Side-chain substitutions in a minibinder against a DUF3718 domain-containing protein

The target is a DUF3718 domain-containing protein from Sphingomonadales.

Target sequence: MNQLIVASLALILTAGSAAAHPQAAKACDLTVNFGSYAMGIDRPTFTKVEQLLARDRGVARSDQQRWGREGEVTICVDTKRRADTTRLYSRIRALFPRKPRGPLTVETASGAKFQSPRSLPHG

Starting minibinder sequence: ETELERAEREYLRHQEEARQYYQRSEERQARGPGGPNEEEEDERIRRMFEESDRWYARYEEARRRQEEQQQ

The predicted pose of the binder on its target:
């Protein structure tokens, strides 16, 4: 019955893995942002995106984070495979109406990005 | 028409075409179970957005050149 030094595991220096890495905020594979023109978000489009994400087998995780005072929300999606990210980006982008009721953005970690054409107040 | 204006118009046009194609695809799915061509339809939508993105890249390049000339 010798020393069972598990201290070496503690030395794995979790510090390296969790340290200050900016992506410790869990960069999303796909992000969908629902803004407001002062009348709230585009609720019909938000509902369609929620339904799409709920039924797609490639979604590993979907989280919503509210911001702002008018129901603004960002959906953070992780997918099982890169092809799932590509498919979801295309499907979500195709759900954006021609004239949304609030600004809409869909973006992938690989750099694909689309903002709704009606409003570009941020450029 | 400037290249900036043309590129913006073309990227938005391809965006709209992909949107309309997807809406028709959803209408087919509503009439029956997801068809065996769902993957093919997704690939076509992806290619349509790739064309839109090529125009967007031209739009951004034209905008950048315009800003550099003003600097």
């Amino acid at each position: 019955m010798n020393q069972l030094i598990v201290a070496s595991l503690a030395l794995i220096l979790t510090a390296g893995s969790a340290a200050a890495h900016p992506q410790a905020a869990k960069a999303c594979d796909l992000t969908v942002n629902f803004g407001s023109y002062a009348m709230g978000i585009d609720r019909p489009t938000f509902t369609k995106v929620e339904q799409l994400l709920a039924r797609d087998r490639g979604v590993a995780r979907s989280d919503q984070q509210r911001w702002g005072r008018e129901g603004e929300v960002t959906i953070c999606v992780d997918t099982k495979r890169r092809a799932d990210t590509t498919r979801l980006y295309s499907r979500i982008r195709a759900l954006f109406p021609r004239k949304p009721r609030g600004p809409l953005t869909v973006e992938t970690a690989s750099g694909a990005k689309f903002q709704s054409p009606r409003s570009l107040p941020h450029g | 028409e400037t290249e900036l204006e043309r590129a913006e118009r073309e990227y938005l046009r391809h965006q709209e075409e992909a949107r309309q194609y997807y809406q028709r695809s959803e209408e087919r799915q509503a009439r029956g179970p997801g068809g065996p061509n769902e993957e093919e339809e997704d690939e076509r939508i992806r290619r349509m957005f790739e064309e839109s993105d090529r125009w967007y890249a031209r739009y951004e390049e034209a905008r950048r050149r315009q800003e550099e000339q003003q600097q």

All structures and binding outcomes described here are computed predictions, not measurements.

The first mutant carries Q15L and is predicted to bind far less strongly than the template, meaning the best design so far. In helix 1 of the binder, Q15 hydrogen-bonds to target R93 and lies against both R93 and F114. With leucine, no reliable binding pose emerges. Leucine has similar bulk but no amide, which suggests that the polar contact matters.

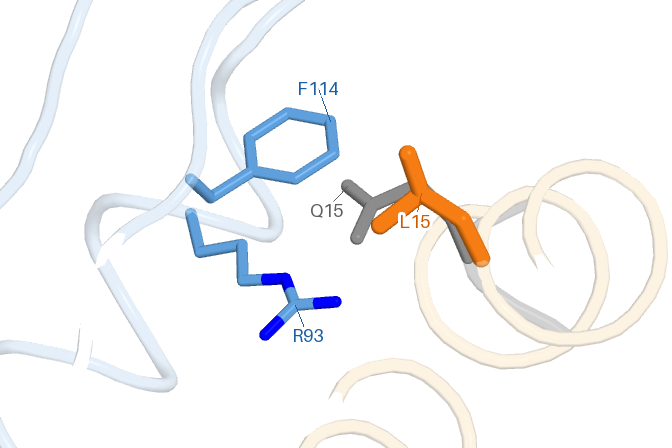
Q15L laid onto the template's pose beside target R93 and F114, with the old side chain gray, the new one orange and target residues blue. Throughout, dashed lines are the polar contacts of just the one model drawn; some don't hold up in repeat predictions, and the text doesn't count them.

The predicted interaction benefits from E26Q, and this mutant becomes the template. E26, in helix 1, forms a salt bridge with target R55, whereas the neutral glutamine only grazes that arginine. These contacts do not explain the gain.

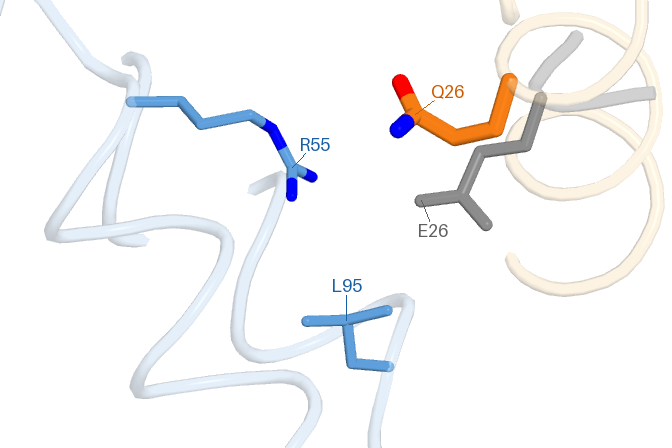
E26Q with target R55 and L95.

Combining E16P and D42G gives a looser predicted binder than the template, in a different pose. Binder E16 brushes target R98, while D42, in helix 2, rests against target R87 and pairs with the charge of R91. Neither replacement keeps a steady contact. Proline and glycine both tend to destabilize helices, so either mutation could be responsible.

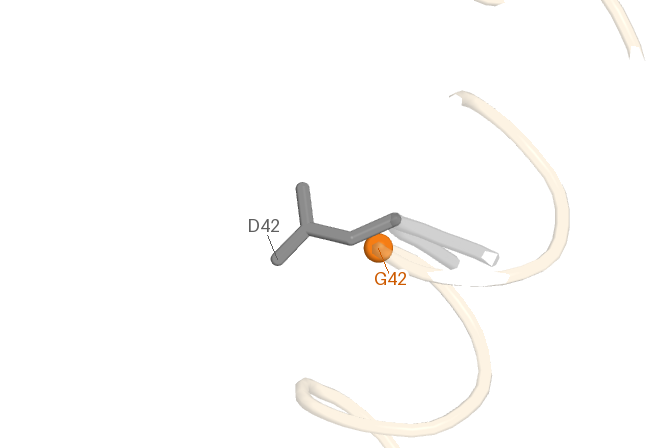
D42G, with the old binder laid onto the new pose and no target residue near enough to draw.

With G35A and F49Y, the binder is expected to bind far less strongly. Binder G35 sits in a loop without lasting target contact, but F49, in helix 2, lies across target S90, R93 and A94. The mutant cannot be placed with confidence. An added hydroxyl may be hard to bury in this patch, although the loop change could also contribute.

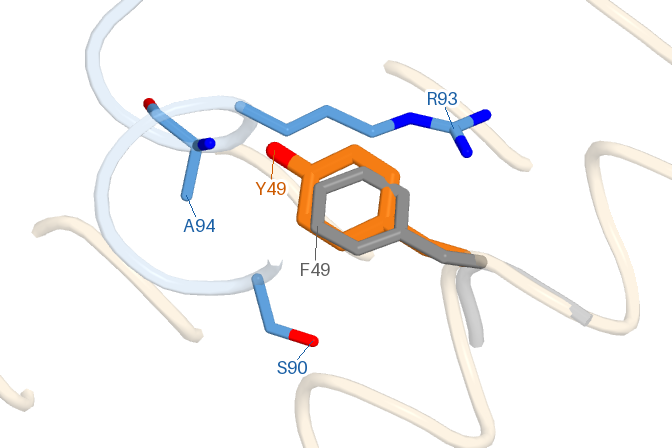
F49Y laid onto the template's pose, with target S90, R93 and A94.

The modelled interaction suffers greatly in the E38Y and R46E mutant. In helix 2, E38 lightly touches target R91, a contact tyrosine does not maintain. Binder R46 skims target T86 and S90, and glutamate instead skims R87. Such marginal contacts hardly explain so large a loss, which cannot be assigned to either mutation.

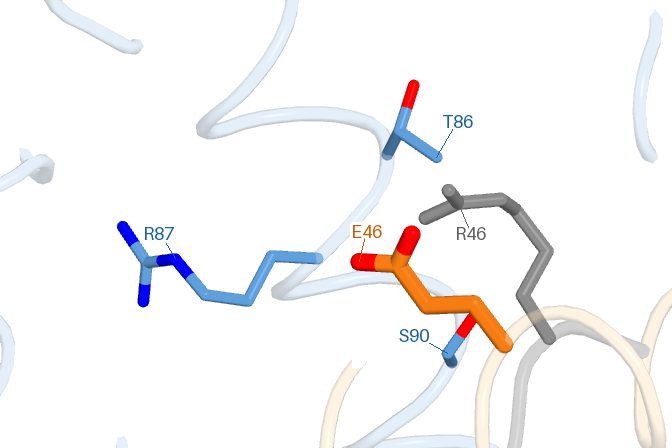
R46E with target T86, R87 and S90.

Y11I together with I45N yields a far looser predicted binder. Y11, in helix 1, sits at the edge of target F114, Q115 and P117, and I45, in helix 2, rests on target S90. The mutant has no dependable pose. Both mutations remove nonpolar surface, but their effects are not separated.

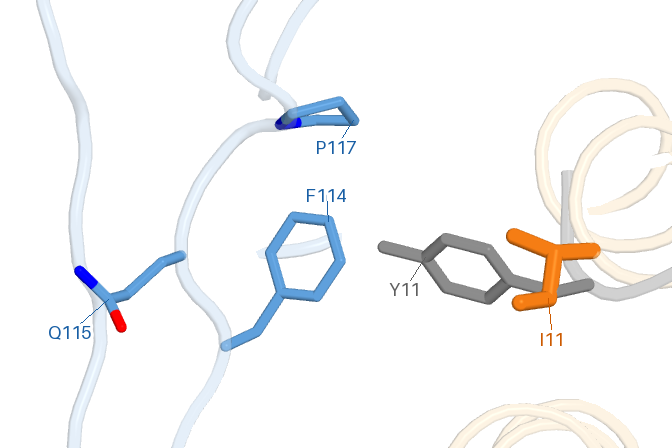
Y11I laid onto the template's pose, with target F114, Q115 and P117.

If the template receives I45L alone, it is predicted to bind far less strongly. Where isoleucine lies against target S90, the leucine mutant has no reliable placement. The two side chains differ only in branching, and the contacts offer no clear explanation.

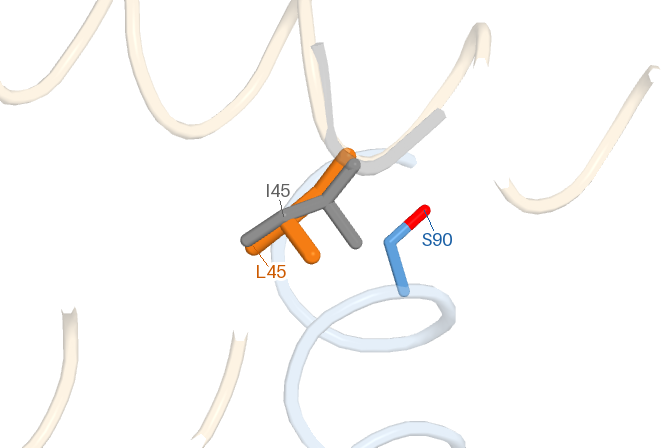
I45L laid onto the template's pose, with target S90.

When I45L is accompanied by R46K, the predicted interaction benefits, and both mutations enter the template. Binder L45 keeps the contact with target S90 and extends to R91 and A94. Binder K46 settles against target T86, which arginine only grazed. Comparison with the preceding mutant shows that R46K makes the difference when leucine is present, perhaps because the slimmer lysine lets this part of helix 2 sit closer.

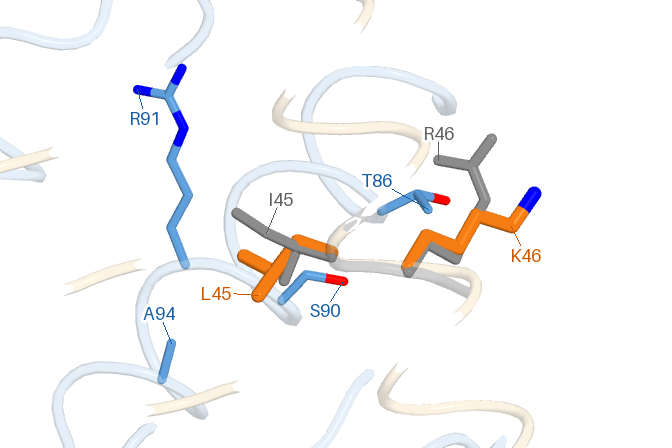
I45L and R46K with target T86, S90, R91 and A94.

The pair Y22G and S52A produces a tighter predicted binder and is carried forward. Y22, in helix 1, covers target R91, A94 and L95, whereas glycine scarcely reaches A94. Position 52, in helix 2, only brushes target R93 before and after. Elsewhere, binder R19 loses target P97, and binder L45 loses target R91 and A94. In exchange, binder E8 lies against target H122 and hydrogen-bonds to its backbone, while binder Y11 meets target L120. The binder seems to shift toward the target's C-terminal loop, though neither mutation can be credited alone.

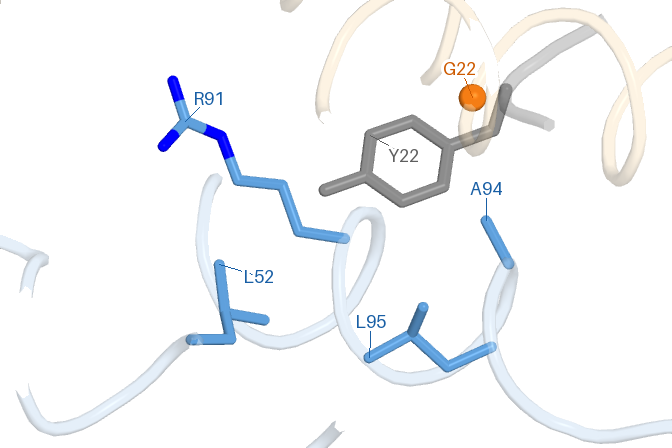
Y22G with target L52, R91, A94 and L95.

With E38A, the binder is expected to bind about as strongly, and the template stays. Binder E38 now forms a salt bridge with target R91, whereas alanine makes no steady contact. The bridge appears dispensable, possibly because other binder residues, including D42, also engage that arginine.

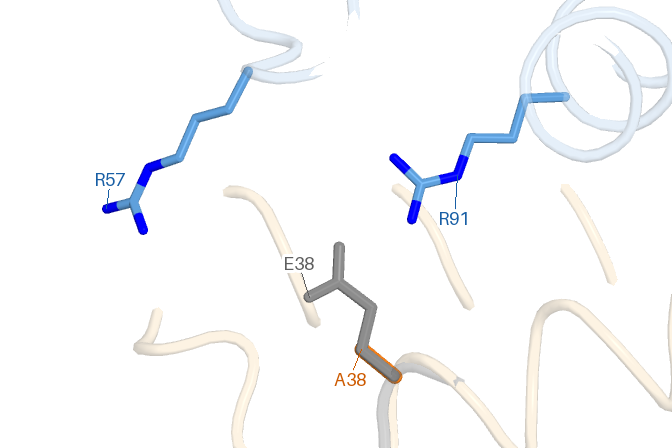
E38A with target R57 and R91.

The computed interaction suffers severely under E8S and D53Q. Binder E8 lies against target P121 and H122, hydrogen-bonding to the histidine's backbone and side chain. D53, in helix 2, forms salt bridges with target R93 and R118. The mutant has no trustworthy pose. Serine probably lacks the reach and glutamine the charge for these roles, but their shares of the loss are unknown.

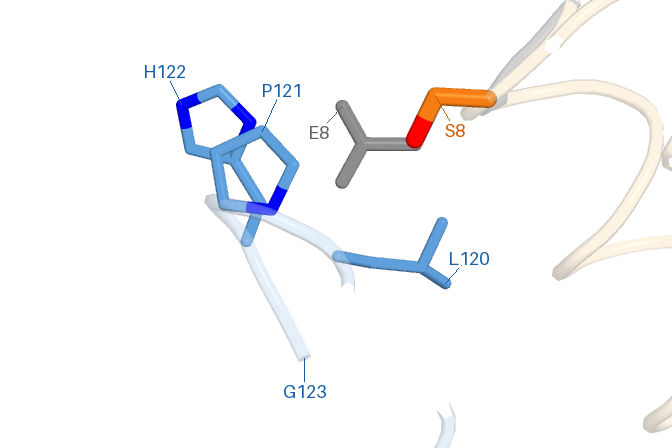
E8S laid onto the template's pose, with target L120, P121, H122 and G123.

Q26N with L45F makes a looser predicted binder than the template. Binder residue 26 stays against target R91, but its hydrogen bond moves from the backbone to the side chain. Phenylalanine broadens the contact at binder position 45 from target S90 to include R91 and A94. Binder R19 and S25 gain hydrogen bonds, yet E38 loses its salt bridge and E8 loses its packing and backbone bond with target H122. The added contacts may come at the expense of the C-terminal loop.

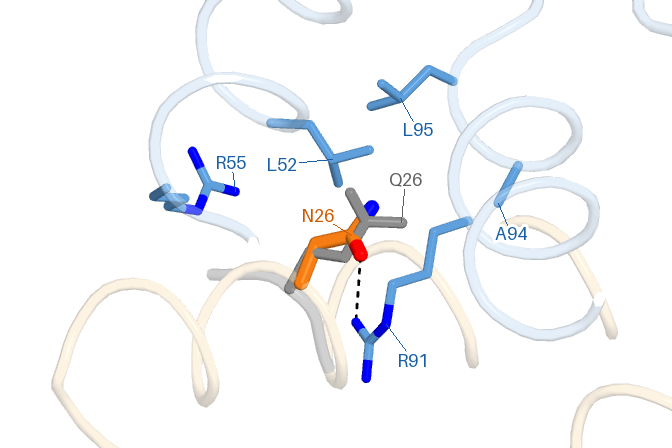
Q26N with target L52, R55, R91, A94 and L95.

If A52L is introduced, the binder is predicted to bind far less strongly. Leucine, like alanine, hardly touches target R93. However, binder Q15 loses its hydrogen bond to R93 and its contact with target F114, while binder Q26 picks up target L95. The larger side chain probably acts indirectly, by unsettling Q15.

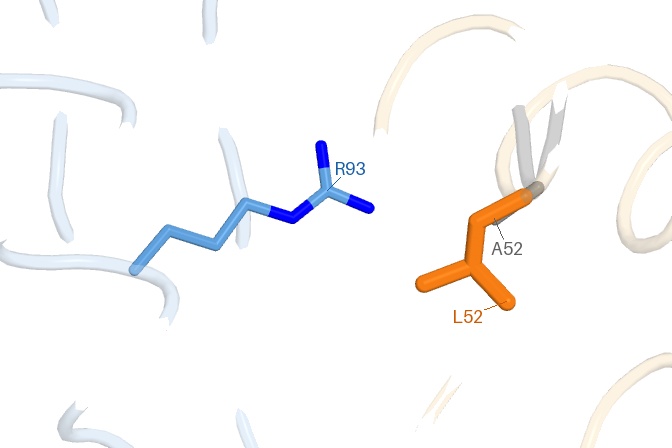
A52L with target R93.

The modelled interaction suffers heavily with G22M and E38F. Methionine lies against target R91 and A94, where glycine only approached A94, and phenylalanine trades the salt bridge to R91 for a glancing contact. Binder R19 and L45 gain contacts, but binder E8, Q23 and Q26 lose their hydrogen bonds to the target backbone at H122, A94 and R91, respectively. Since E38A is tolerated, added bulk at either position is a likelier cause than the lost charge.

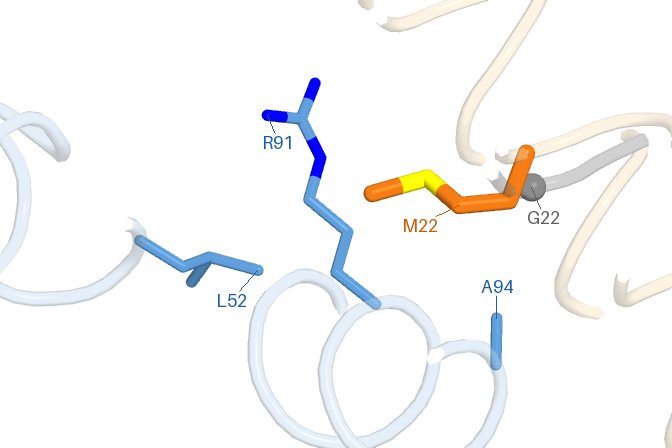
G22M with target L52, R91 and A94.

Q26N paired with L45I gives a predicted binder about as tight as the template, which is retained. Asparagine keeps the hydrogen bond to the backbone of target R91 and adds one to its side chain, while its own backbone bonds to target R55. Isoleucine meets target R91 as well as S90. Binder S25 gains a bond to R91 as binder Q29 and E38 lose theirs, so the changes may roughly cancel.

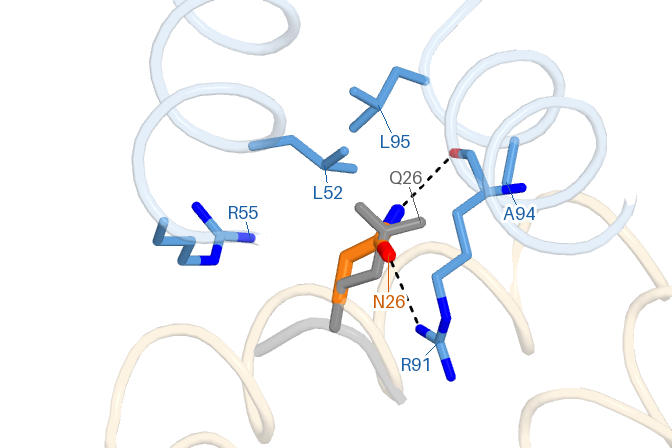
Q26N, from the mutant that also carries L45I, with target L52, R55, R91, A94 and L95.

With L45T and K46T, the binder is expected to bind about as strongly, and neither mutation is adopted. Binder T45 only grazes target S90, on which leucine rested. Binder T46 gives up lysine's contact with target T86 and hydrogen-bonds to S90, which may compensate for the lost packing.

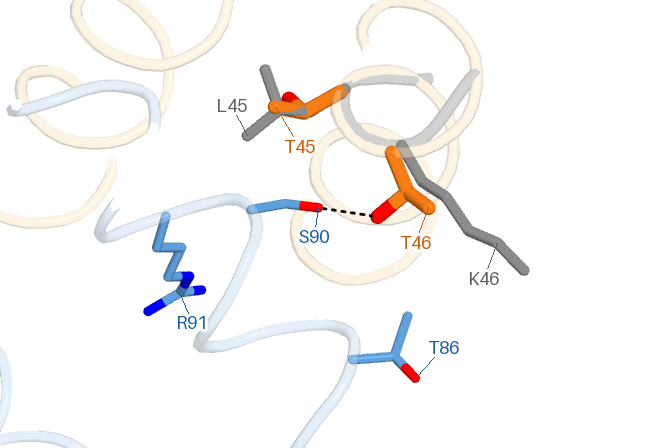
K46T and L45T with target T86, S90 and R91.

The predicted interaction is essentially unaffected by Q26E and E38Y, leaving the template unchanged. Glutamate replaces glutamine's bond to the target backbone with salt bridges to target R55 and R91, and lies against L52 and L95. Tyrosine loses the bridge that binder E38 made to R91. Binder D42 moves its salt bridge from target R91 to R87, and binder K46 leaves target T86. These arginines appear to accept several arrangements of partners.

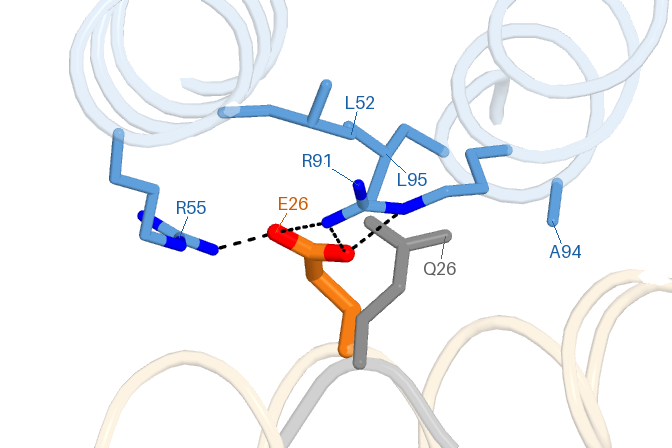
Q26E with target L52, R55, R91, A94 and L95.

The best design overall carries Y22G, E26Q, I45L, R46K and S52A. It is predicted to bind far more strongly than the start, with a confidently modelled interface.

Final sequence: ETELERAEREYLRHQEEARQYGQRSQERQARGPGGPNEEEEDERLKRMFEEADRWYARYEEARRRQEEQQQ

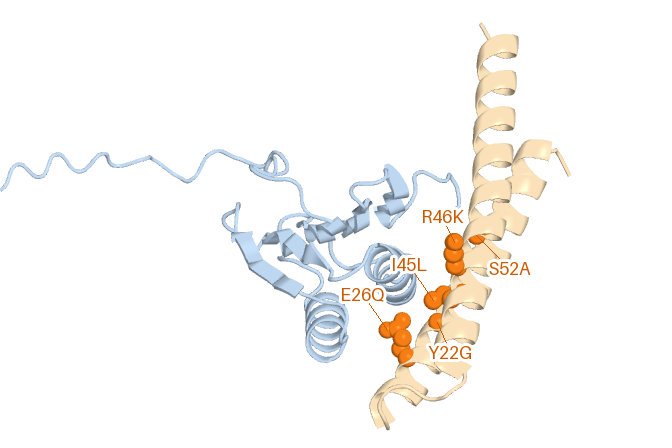
The final complex, with the target pale blue, the binder pale orange and side chains that differ from the start as orange spheres.

The predictions favor a binder that engages both the target helix around S90 to A94 and the loop from R118 to H122. At the center, they favor glutamine at binder position 15, bonding to target R93, with a small residue at binder position 52. Single mutants support both choices. Double mutants point, less directly, to phenylalanine at binder position 49 and to acidic side chains at 8, 42 and 53, facing target H122, R91 and the R93 and R118 pair, respectively. Binder Y11, L12, Y56 and Y59 supply aromatic and nonpolar surface around target L120.

Binder glycine 22 is favored together with alanine 52, and a polar residue suits position 26, while the charge at 38 is optional. Positions 45 and 46 are best chosen jointly: leucine with lysine, or two threonines, but not leucine with arginine. The predictions discourage leucine at 15 or 52, the helix-breaking pair at 16 and 42, and combinations that add bulk near target R91 while giving up the backbone hydrogen bond to target H122.